Q: What is the target?

A: Barstar from Sharpea, or possibly one domain of it. Barstar is known as the inhibitor of the ribonuclease barnase.

Q: The target sequence is MMNTYYLDLTSCKEKQDLYKLFEALPAEVHPDNLDALYDMLTSITQETKLIINNYEGYQACYPEYFNVFIELCKDAQNNNNLLDIHFLQ

The starting design, an 84-residue minibinder, is MSEKEKIIKKQEKLAKKAIKVFEKNLPSKEEAKKEVYEAVEKATKEFVKKIKGGGDRDEAIFQHDRVIHRLANKYGVDVKEIFQ

Here is the predicted structure of the unmutated complex.
Amino acid sequence: MMNTYYLDLTSCKEKQDLYKLFEALPAEVHPDNLDALYDMLTSITQETKLIINNYEGYQACYPEYFNVFIELCKDAQNNNNLLDIHFLQ
Amino acid sequence: MSEKEKIIKKQEKLAKKAIKVFEKNLPSKEEAKKEVYEAVEKATKEFVKKIKGGGDRDEAIFQHDRVIHRLANKYGVDVKEIFQ
């Protein structure tokens, strides 16, 4: 069964607001840093699709952090075949 | 000791531990020494440079840890031996 989550960055004003969006995902521990986020994503055991959208403002405010976040998502997909992450404007 | 020095020492200790774990588990010491030492040393130097240059701590730690994770995946080494 595929679970689809829409992670809308419109309201993310601070760097850390990104992690509030991931509270919607079922996890024993919700992340507040990049390492913890990677661990959560690679530990997902059900087919999960993430749609990350409306990120233009966040990306403009935190371009280097967002680039690392993109690489994190790419790496997590490579290490968890149940995970499918799409970046949509 | 400053917070930057504490973070640097923590990641340098992690790098040394990772190398020891890889040396124990790699198929050849010559291949292990070349690839693992070069990759971990390069990543640690980049980490120290970023921290000393005022870079984001979370980004720097993640990027350094990522190198160790990629090596562990390549050689089938359990990262729990490294990250305790």
């Amino acid at each position: 069964m595929m679970n689809t989550y829409y992670l809308d960055l419109t309201s993310c004003k601070e760097k850390q607001d990104l992690y509030k969006l991931f509270e919607a995902l079922p996890a024993e521990v919700h992340p507040d840093n990049l390492d913890a986020l990677y661990d959560m994503l690679t530990s997902i055991t059900q087919e999960t699709k993430l749609i990350i959208n409306n990120y233009e403002g966040y990306q403009a405010c935190y371009p280097e952090y967002f680039n690392v976040f993109i690489e994190l998502c790419k790496d997590a997909q490579n290490n968890n075949n149940l995970l499918d992450i799409h970046f949509l404007q | 000791m400053s917070e930057k020095e504490k973070i640097i020492k923590k990641q340098e200790k992690l790098a040394k531990k990772a190398i020891k774990v890889f040396e124990k588990n790699l198929p050849s010491k010559e291949e292990a020494k070349k690839e693992v030492y070069e990759a971990v040393e390069k990543a640690t130097k980049e980490f120290v440079k970023k921290i000393k240059g005022g870079g984001d701590r979370d980004e720097a730690i993640f990027q350094h840890d990522r190198v160790i994770h990629r090596l562990a995946n390549k050689y089938g080494v359990d990262v729990k031996e490294i990250f305790q």

Where is the site?

A: It spans the target's helical residues K15, Y19, L34, D35, Y38, E64, Y65, V68, L72, D75 and N79, plus loop residue N33. The binder faces it mainly with helix 3. All structures and binding changes here are computed predictions, not observations.

Q: Does E59I+F62Y make binding stronger or weaker?

A: Much stronger, by prediction. Binder I59 keeps the packing on target E64, Y65 and V68, and although it loses a backbone hydrogen bond, it plausibly helps by removing a negative charge beside E64. Binder Y62 still packs on target L34, D35, V68 and L72, while binder R66 trades its salt bridges for packing and hydrogen bonding with target Y38. Neither substitution can take sole credit. Both carry forward, and each variant builds on, and is compared with, the best design so far.

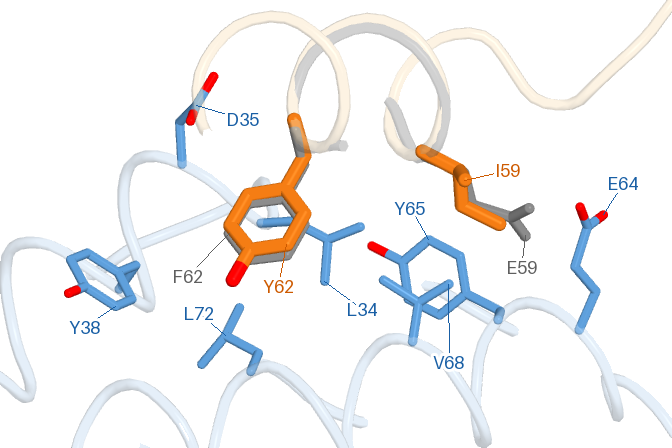
E59I+F62Y near target L34, E64, Y65, V68 and L72, with old side chains gray, new ones orange and target residues blue. In every panel, a dashed line is a polar contact in that particular model; some don't hold up in repeat predictions, and the text doesn't count them.

Q: After K50E+D58L, how well does the binder bind?

A: Probably far less well. Binder K50, in helix 2, loses its salt bridge to target E64. Leucine cannot make binder D58's hydrogen bonds to the target's L34 backbone and Y65. The binder shifts, leaving L58 against target C73, K74 and F87.

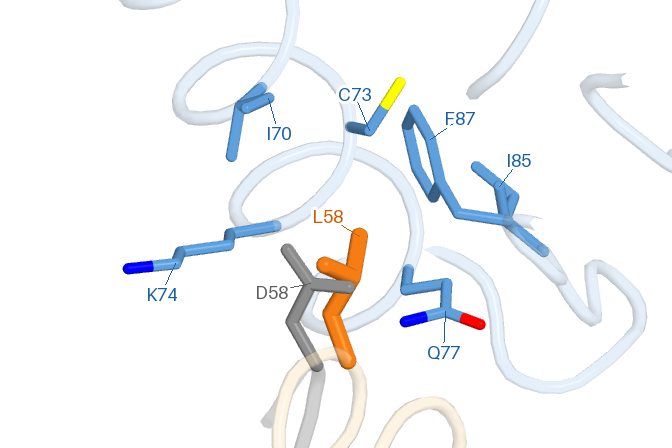
D58L near target C73, K74 and F87, with the old binder laid onto the new pose.

Q: Would S28K+N73K be a gain or a loss?

A: A predicted gain. Binder position 73, in helix 3, has no steady contact beforehand, and the longer lysine reaches target N79 for a hydrogen bond. Binder loop position 28 stays off the interface, though its added positive charge might suit this acidic site. The pair carries forward into the best design so far.

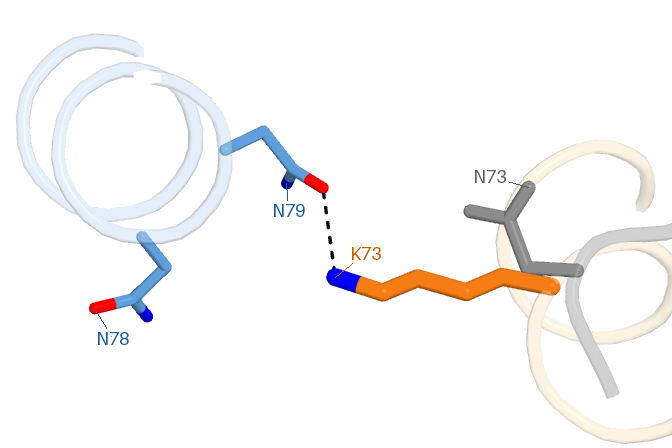
N73K beside target N78 and N79.

Q: What is your best estimate for D65V+H69R?

A: It preserves binding, by this estimate. Binder V65 removes a like charge near target D35, and binder R69, unlike the histidine, makes a salt bridge with D35 and packs on target Y38. But binder R66 lets go of Y38, so the changes may cancel. The pair is not kept.

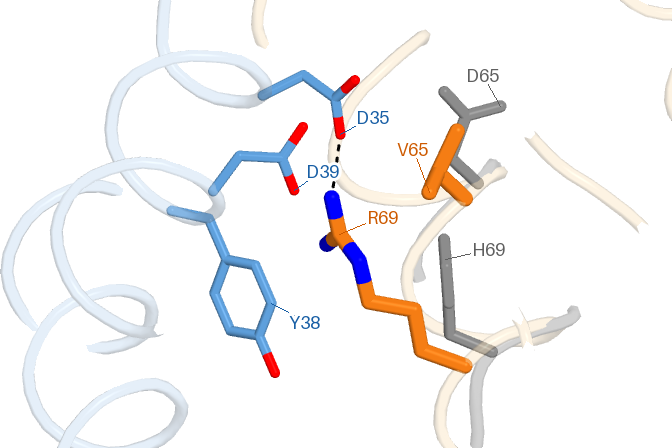
D65V+H69R near target D35, Y38 and D39.

Q: Is K33R+D58N better, worse or a tie?

A: Worse, in the prediction. Binder position 33, in helix 2, has no steady contact either way. Binder N58 keeps the hydrogen bond to the target's L34 backbone but loses both hydrogen bond and packing with target Y65. Aspartate's charged carboxylate may be the better acceptor here.

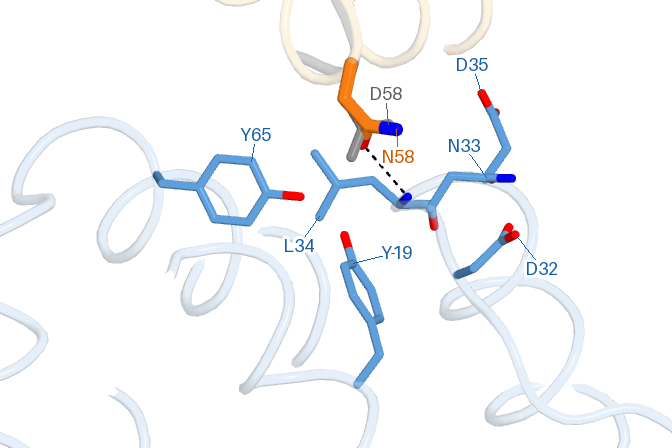
D58N near target N33, L34 and Y65.

Q: What happens to binding with D56E+H69R?

A: It likely stays put. In the binder's loop, the longer E56 retains the salt bridge to target K15 but stops packing on target Y65. Binder R69 again pairs with target D35 and takes over Y38 from binder R66. Neither substitution is kept.

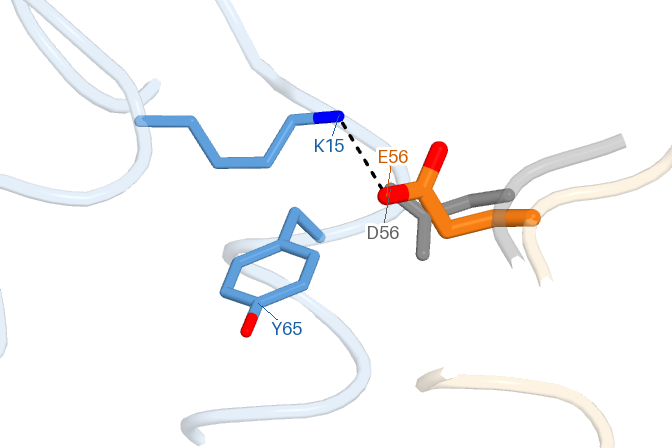
D56E beside target K15 and Y65.

Q: Stronger or weaker with K52Y+D56E?

A: Weaker, as modelled. Binder E56 holds its salt bridge to target K15 and now packs on it instead of target Y65. Binder position 52, in helix 2, has no steady contact before or after, so the contacts do not readily explain the drop.

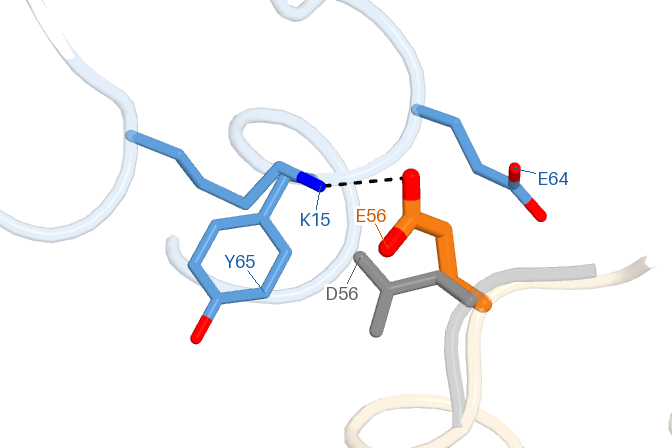
D56E among target K15, E64 and Y65.

Q: How well does the Y62R+Q63K variant bind?

A: Probably much less well, and no reliable binding arrangement emerges. Binder Y62 lies on target L34, V68 and L72, and binder Q63 just grazes V68. Replacing the ring with a charge on that nonpolar patch is a plausible cause.

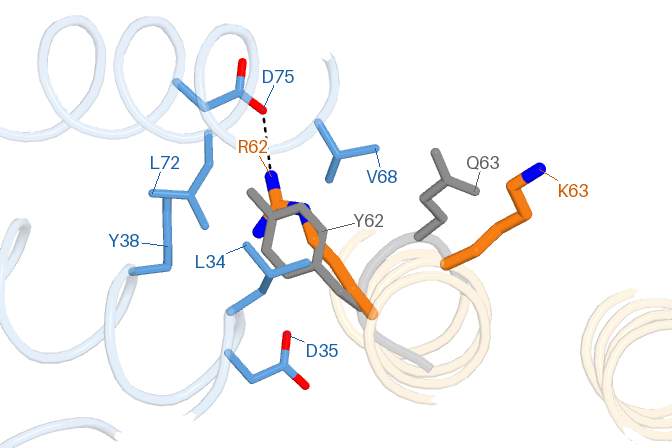
Y62R+Q63K near target L34, V68 and L72.

Q: Is H69R+V79Q a gain or a loss?

A: Neither, by prediction, so it is set aside. Binder position 79, in helix 4, stays off the interface. Binder R69 once more gains target D35 and Y38 as binder R66 loses Y38, which looks like an even exchange.

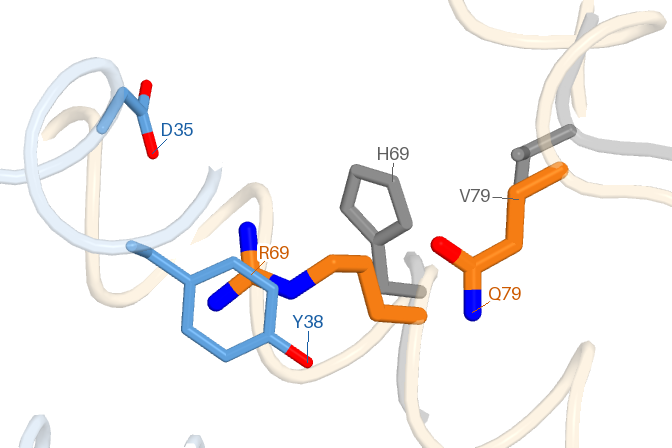
H69R+V79Q, with target D35 and Y38.

Q: Does D56E+R66Y strengthen, weaken or preserve binding?

A: It weakens it greatly, by this estimate. Binder Y66 packs on target Y38 and D75, hydrogen bonding to D75 instead of Y38. Binder E56 keeps its salt bridge to target K15 but nears the like charge of E64. That repulsion, or losing arginine's positive charge amid target acids, could be responsible.

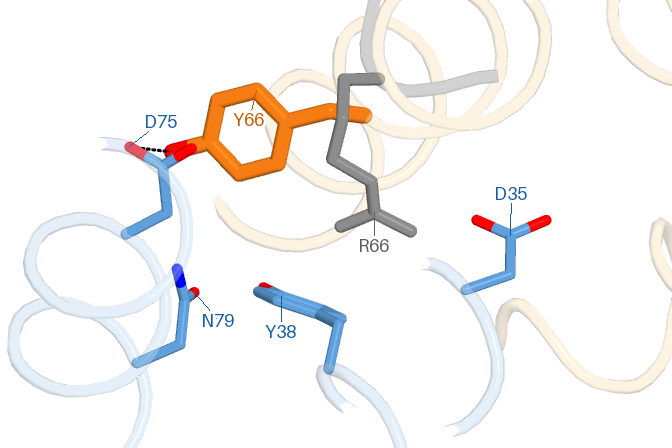
R66Y near target D35, Y38 and D75.

Q: Better, worse or tie for I59L+R70K?

A: Worse, as computed. Binder L59 packs on the same target residues as isoleucine, E64, Y65 and V68, and binder K70 adds a salt bridge to target D75. The contacts do not explain the loss, though leucine's different branching might fit less snugly.

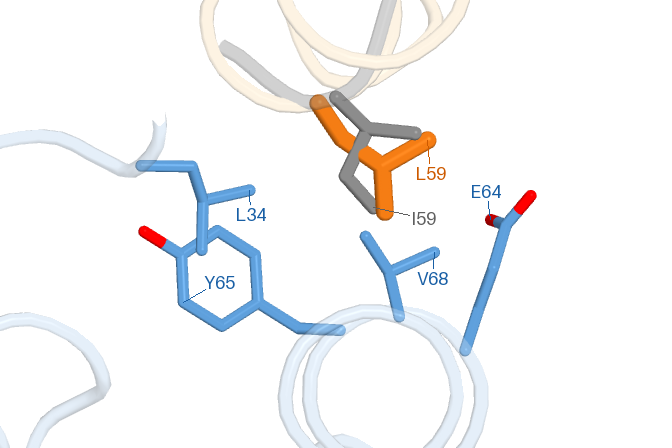
I59L against target E64, Y65 and V68.

Q: What does D58L+I61N do to binding?

A: It likely falls sharply, and the model cannot place the binder with confidence. Binder I61 only brushes target D35, so the likelier cause is losing binder D58's hydrogen bonds to the target's L34 backbone and Y65.

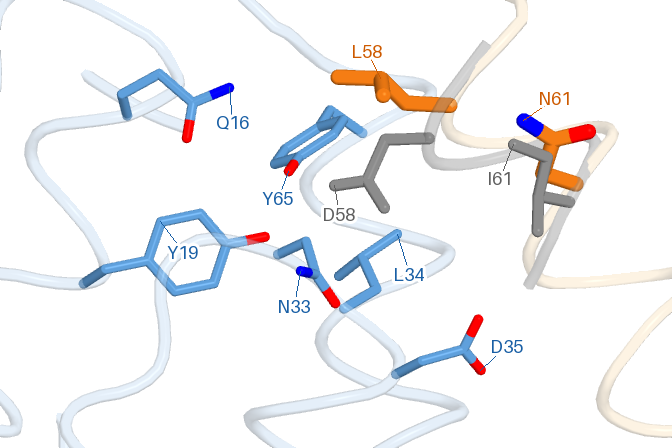
D58L+I61N near target N33, L34, D35 and Y65.

Q: Is Y62W+R66L stronger or weaker?

A: Weaker, the prediction says. The bulkier binder W62 keeps target L34, D35 and L72 but exchanges V68 for Y38. Binder L66 gives up arginine's charge and its hold on target Y38, resting instead against acidic D75, a poor partner for leucine.

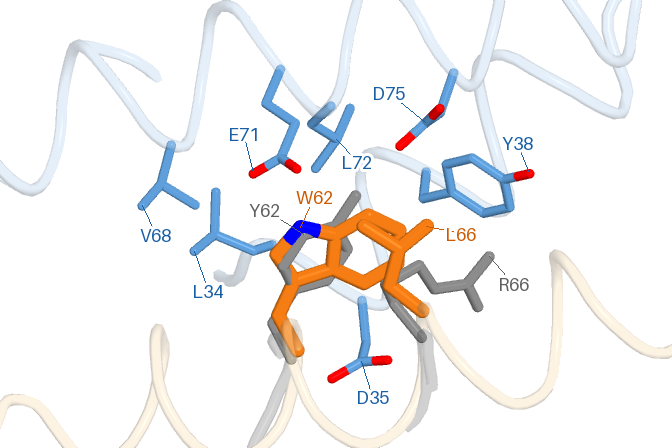
Y62W+R66L among target L34, Y38, V68, L72 and D75.

Q: How well does the binder bind after I59H+Q63V?

A: Probably far less well, with its placement uncertain. Binder I59 packs on target E64, Y65 and V68, and a flat, polar histidine may fill that space poorly. Binder Q63 has little contact to lose, but valine's low helix propensity could contribute.

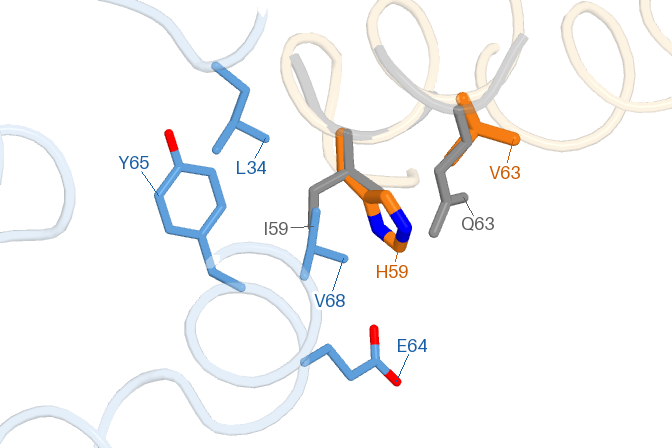
I59H+Q63V near target E64, Y65 and V68.

Q: Gain or loss for D58V+Y62I?

A: A large predicted loss, without a dependable docked structure. Valine cannot supply binder D58's hydrogen bonds, and isoleucine may be too small to cover target L34, V68 and L72 as binder Y62 does.

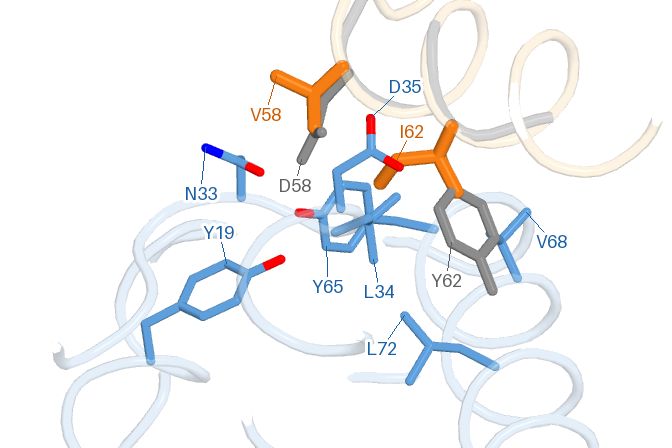
D58V+Y62I near target L34, Y65, V68 and L72, with the variant laid onto the earlier design's pose.

Q: What is your estimate for Y62H+Q63Y?

A: Binding is expected to weaken greatly. Binder H62 keeps target L34 and hydrogen bonds to D35, but leaves V68 and L72. Binder Y63 packs on target V68 and hydrogen bonds to E71, while binder R66 swaps its Y38 hydrogen bond for a salt bridge to target D35. The new polar contacts apparently cannot replace tyrosine's packing at 62.

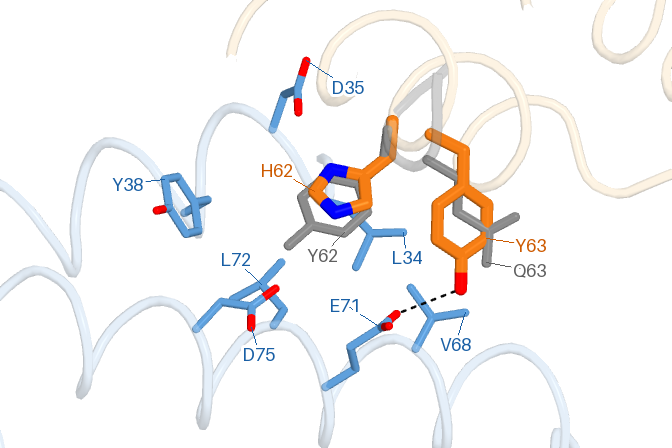
Y62H+Q63Y among target L34, D35, V68, E71 and L72.

Q: Would you tag Y62L+Q63A better, worse or tie?

A: Far worse, as modelled. Binder L62 reaches target L34 and L72 but not D35 or V68, binder A63 has no steady contact, and binder R66 loses target Y38. Being nonpolar seems insufficient at 62 without a ring's breadth.

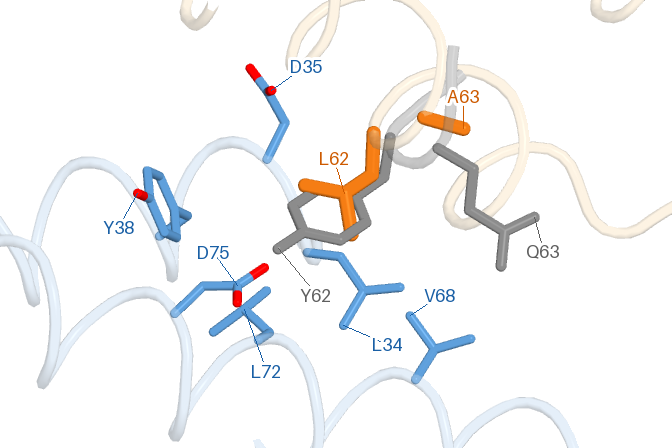
Y62L+Q63A near target L34, V68 and L72.

Q: What happens with D65E+R66K?

A: Binding likely drops steeply. Binder E65 keeps a like charge near target D35, and binder K66 leaves target Y38 for a salt bridge with D75. Lysine preserves the charge but lacks arginine's flat guanidinium group, which may suit the tyrosine ring better.

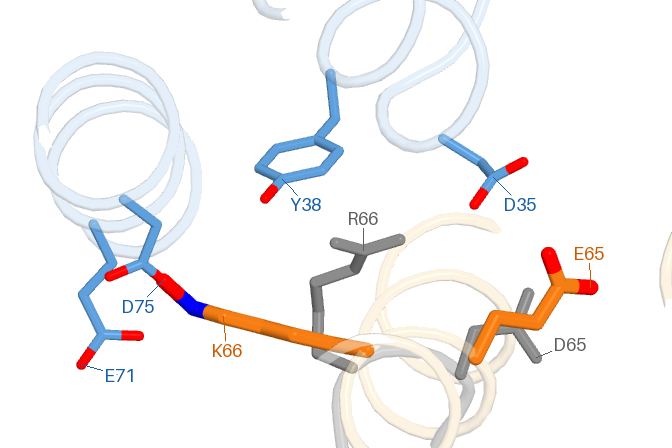
D65E+R66K near target D35, Y38 and D75.

Q: Stronger or weaker with R70K+K73Y?

A: Neither; predicted binding is about equal, and the pair is not kept. Binder K70 gains a salt bridge to target D75, while binder Y73 loses the hydrogen bond to target N79 and only skims it. These may offset each other.

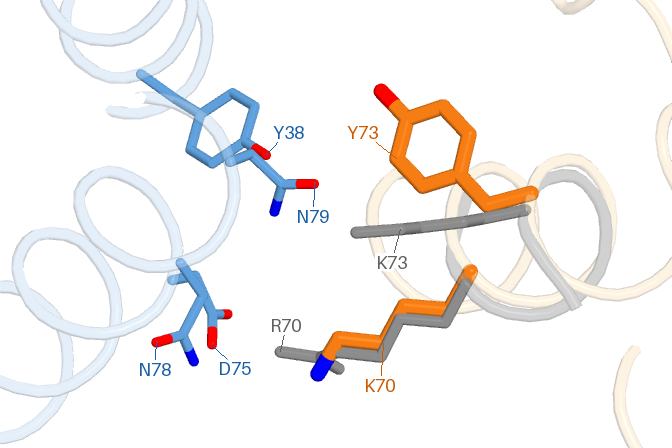
R70K+K73Y near target D75, N78 and N79.

Q: Which design is best overall?

A: The one carrying S28K+E59I+F62Y+N73K, predicted to bind far better than the start, with a confidently modelled interface: MSEKEKIIKKQEKLAKKAIKVFEKNLPKKEEAKKEVYEAVEKATKEFVKKIKGGGDRDIAIYQHDRVIHRLAKKYGVDVKEIFQ

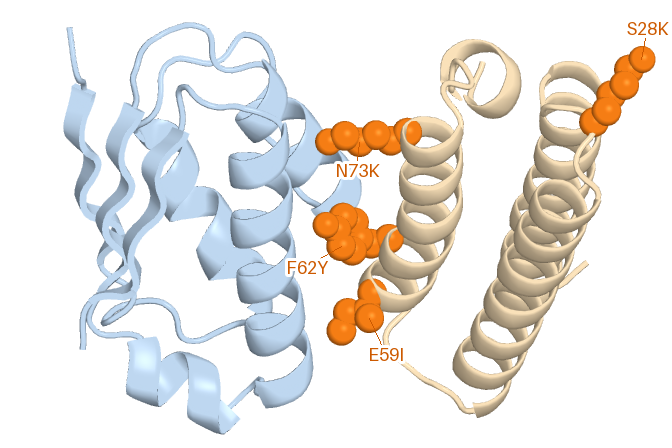
The whole final complex, with the target pale blue, the binder pale orange and side chains that differ from the start as orange spheres.

Q: What does this target want from a binder?

A: The predictions favor a core on the binder's helix 3: aspartate at 58 to hydrogen bond with the target's L34 backbone and Y65, isoleucine at 59 against target E64, Y65 and V68, tyrosine at 62 across target L34, V68 and L72, and arginine at 66 on target Y38. Around it, binder K50 pairs with target E64, an acid at binder 56 with target K15, and binder K73 with target N79, although that last contact seems tradeable.

They disfavor uncharged replacements at binder 58, an acid or histidine at 59, smaller, charged or bulkier replacements for tyrosine at 62, and giving up arginine at 66. Extra salt bridges to target D35 or D75 bring no clear predicted gain. Because substitutions come in pairs, each single-position preference remains an inference.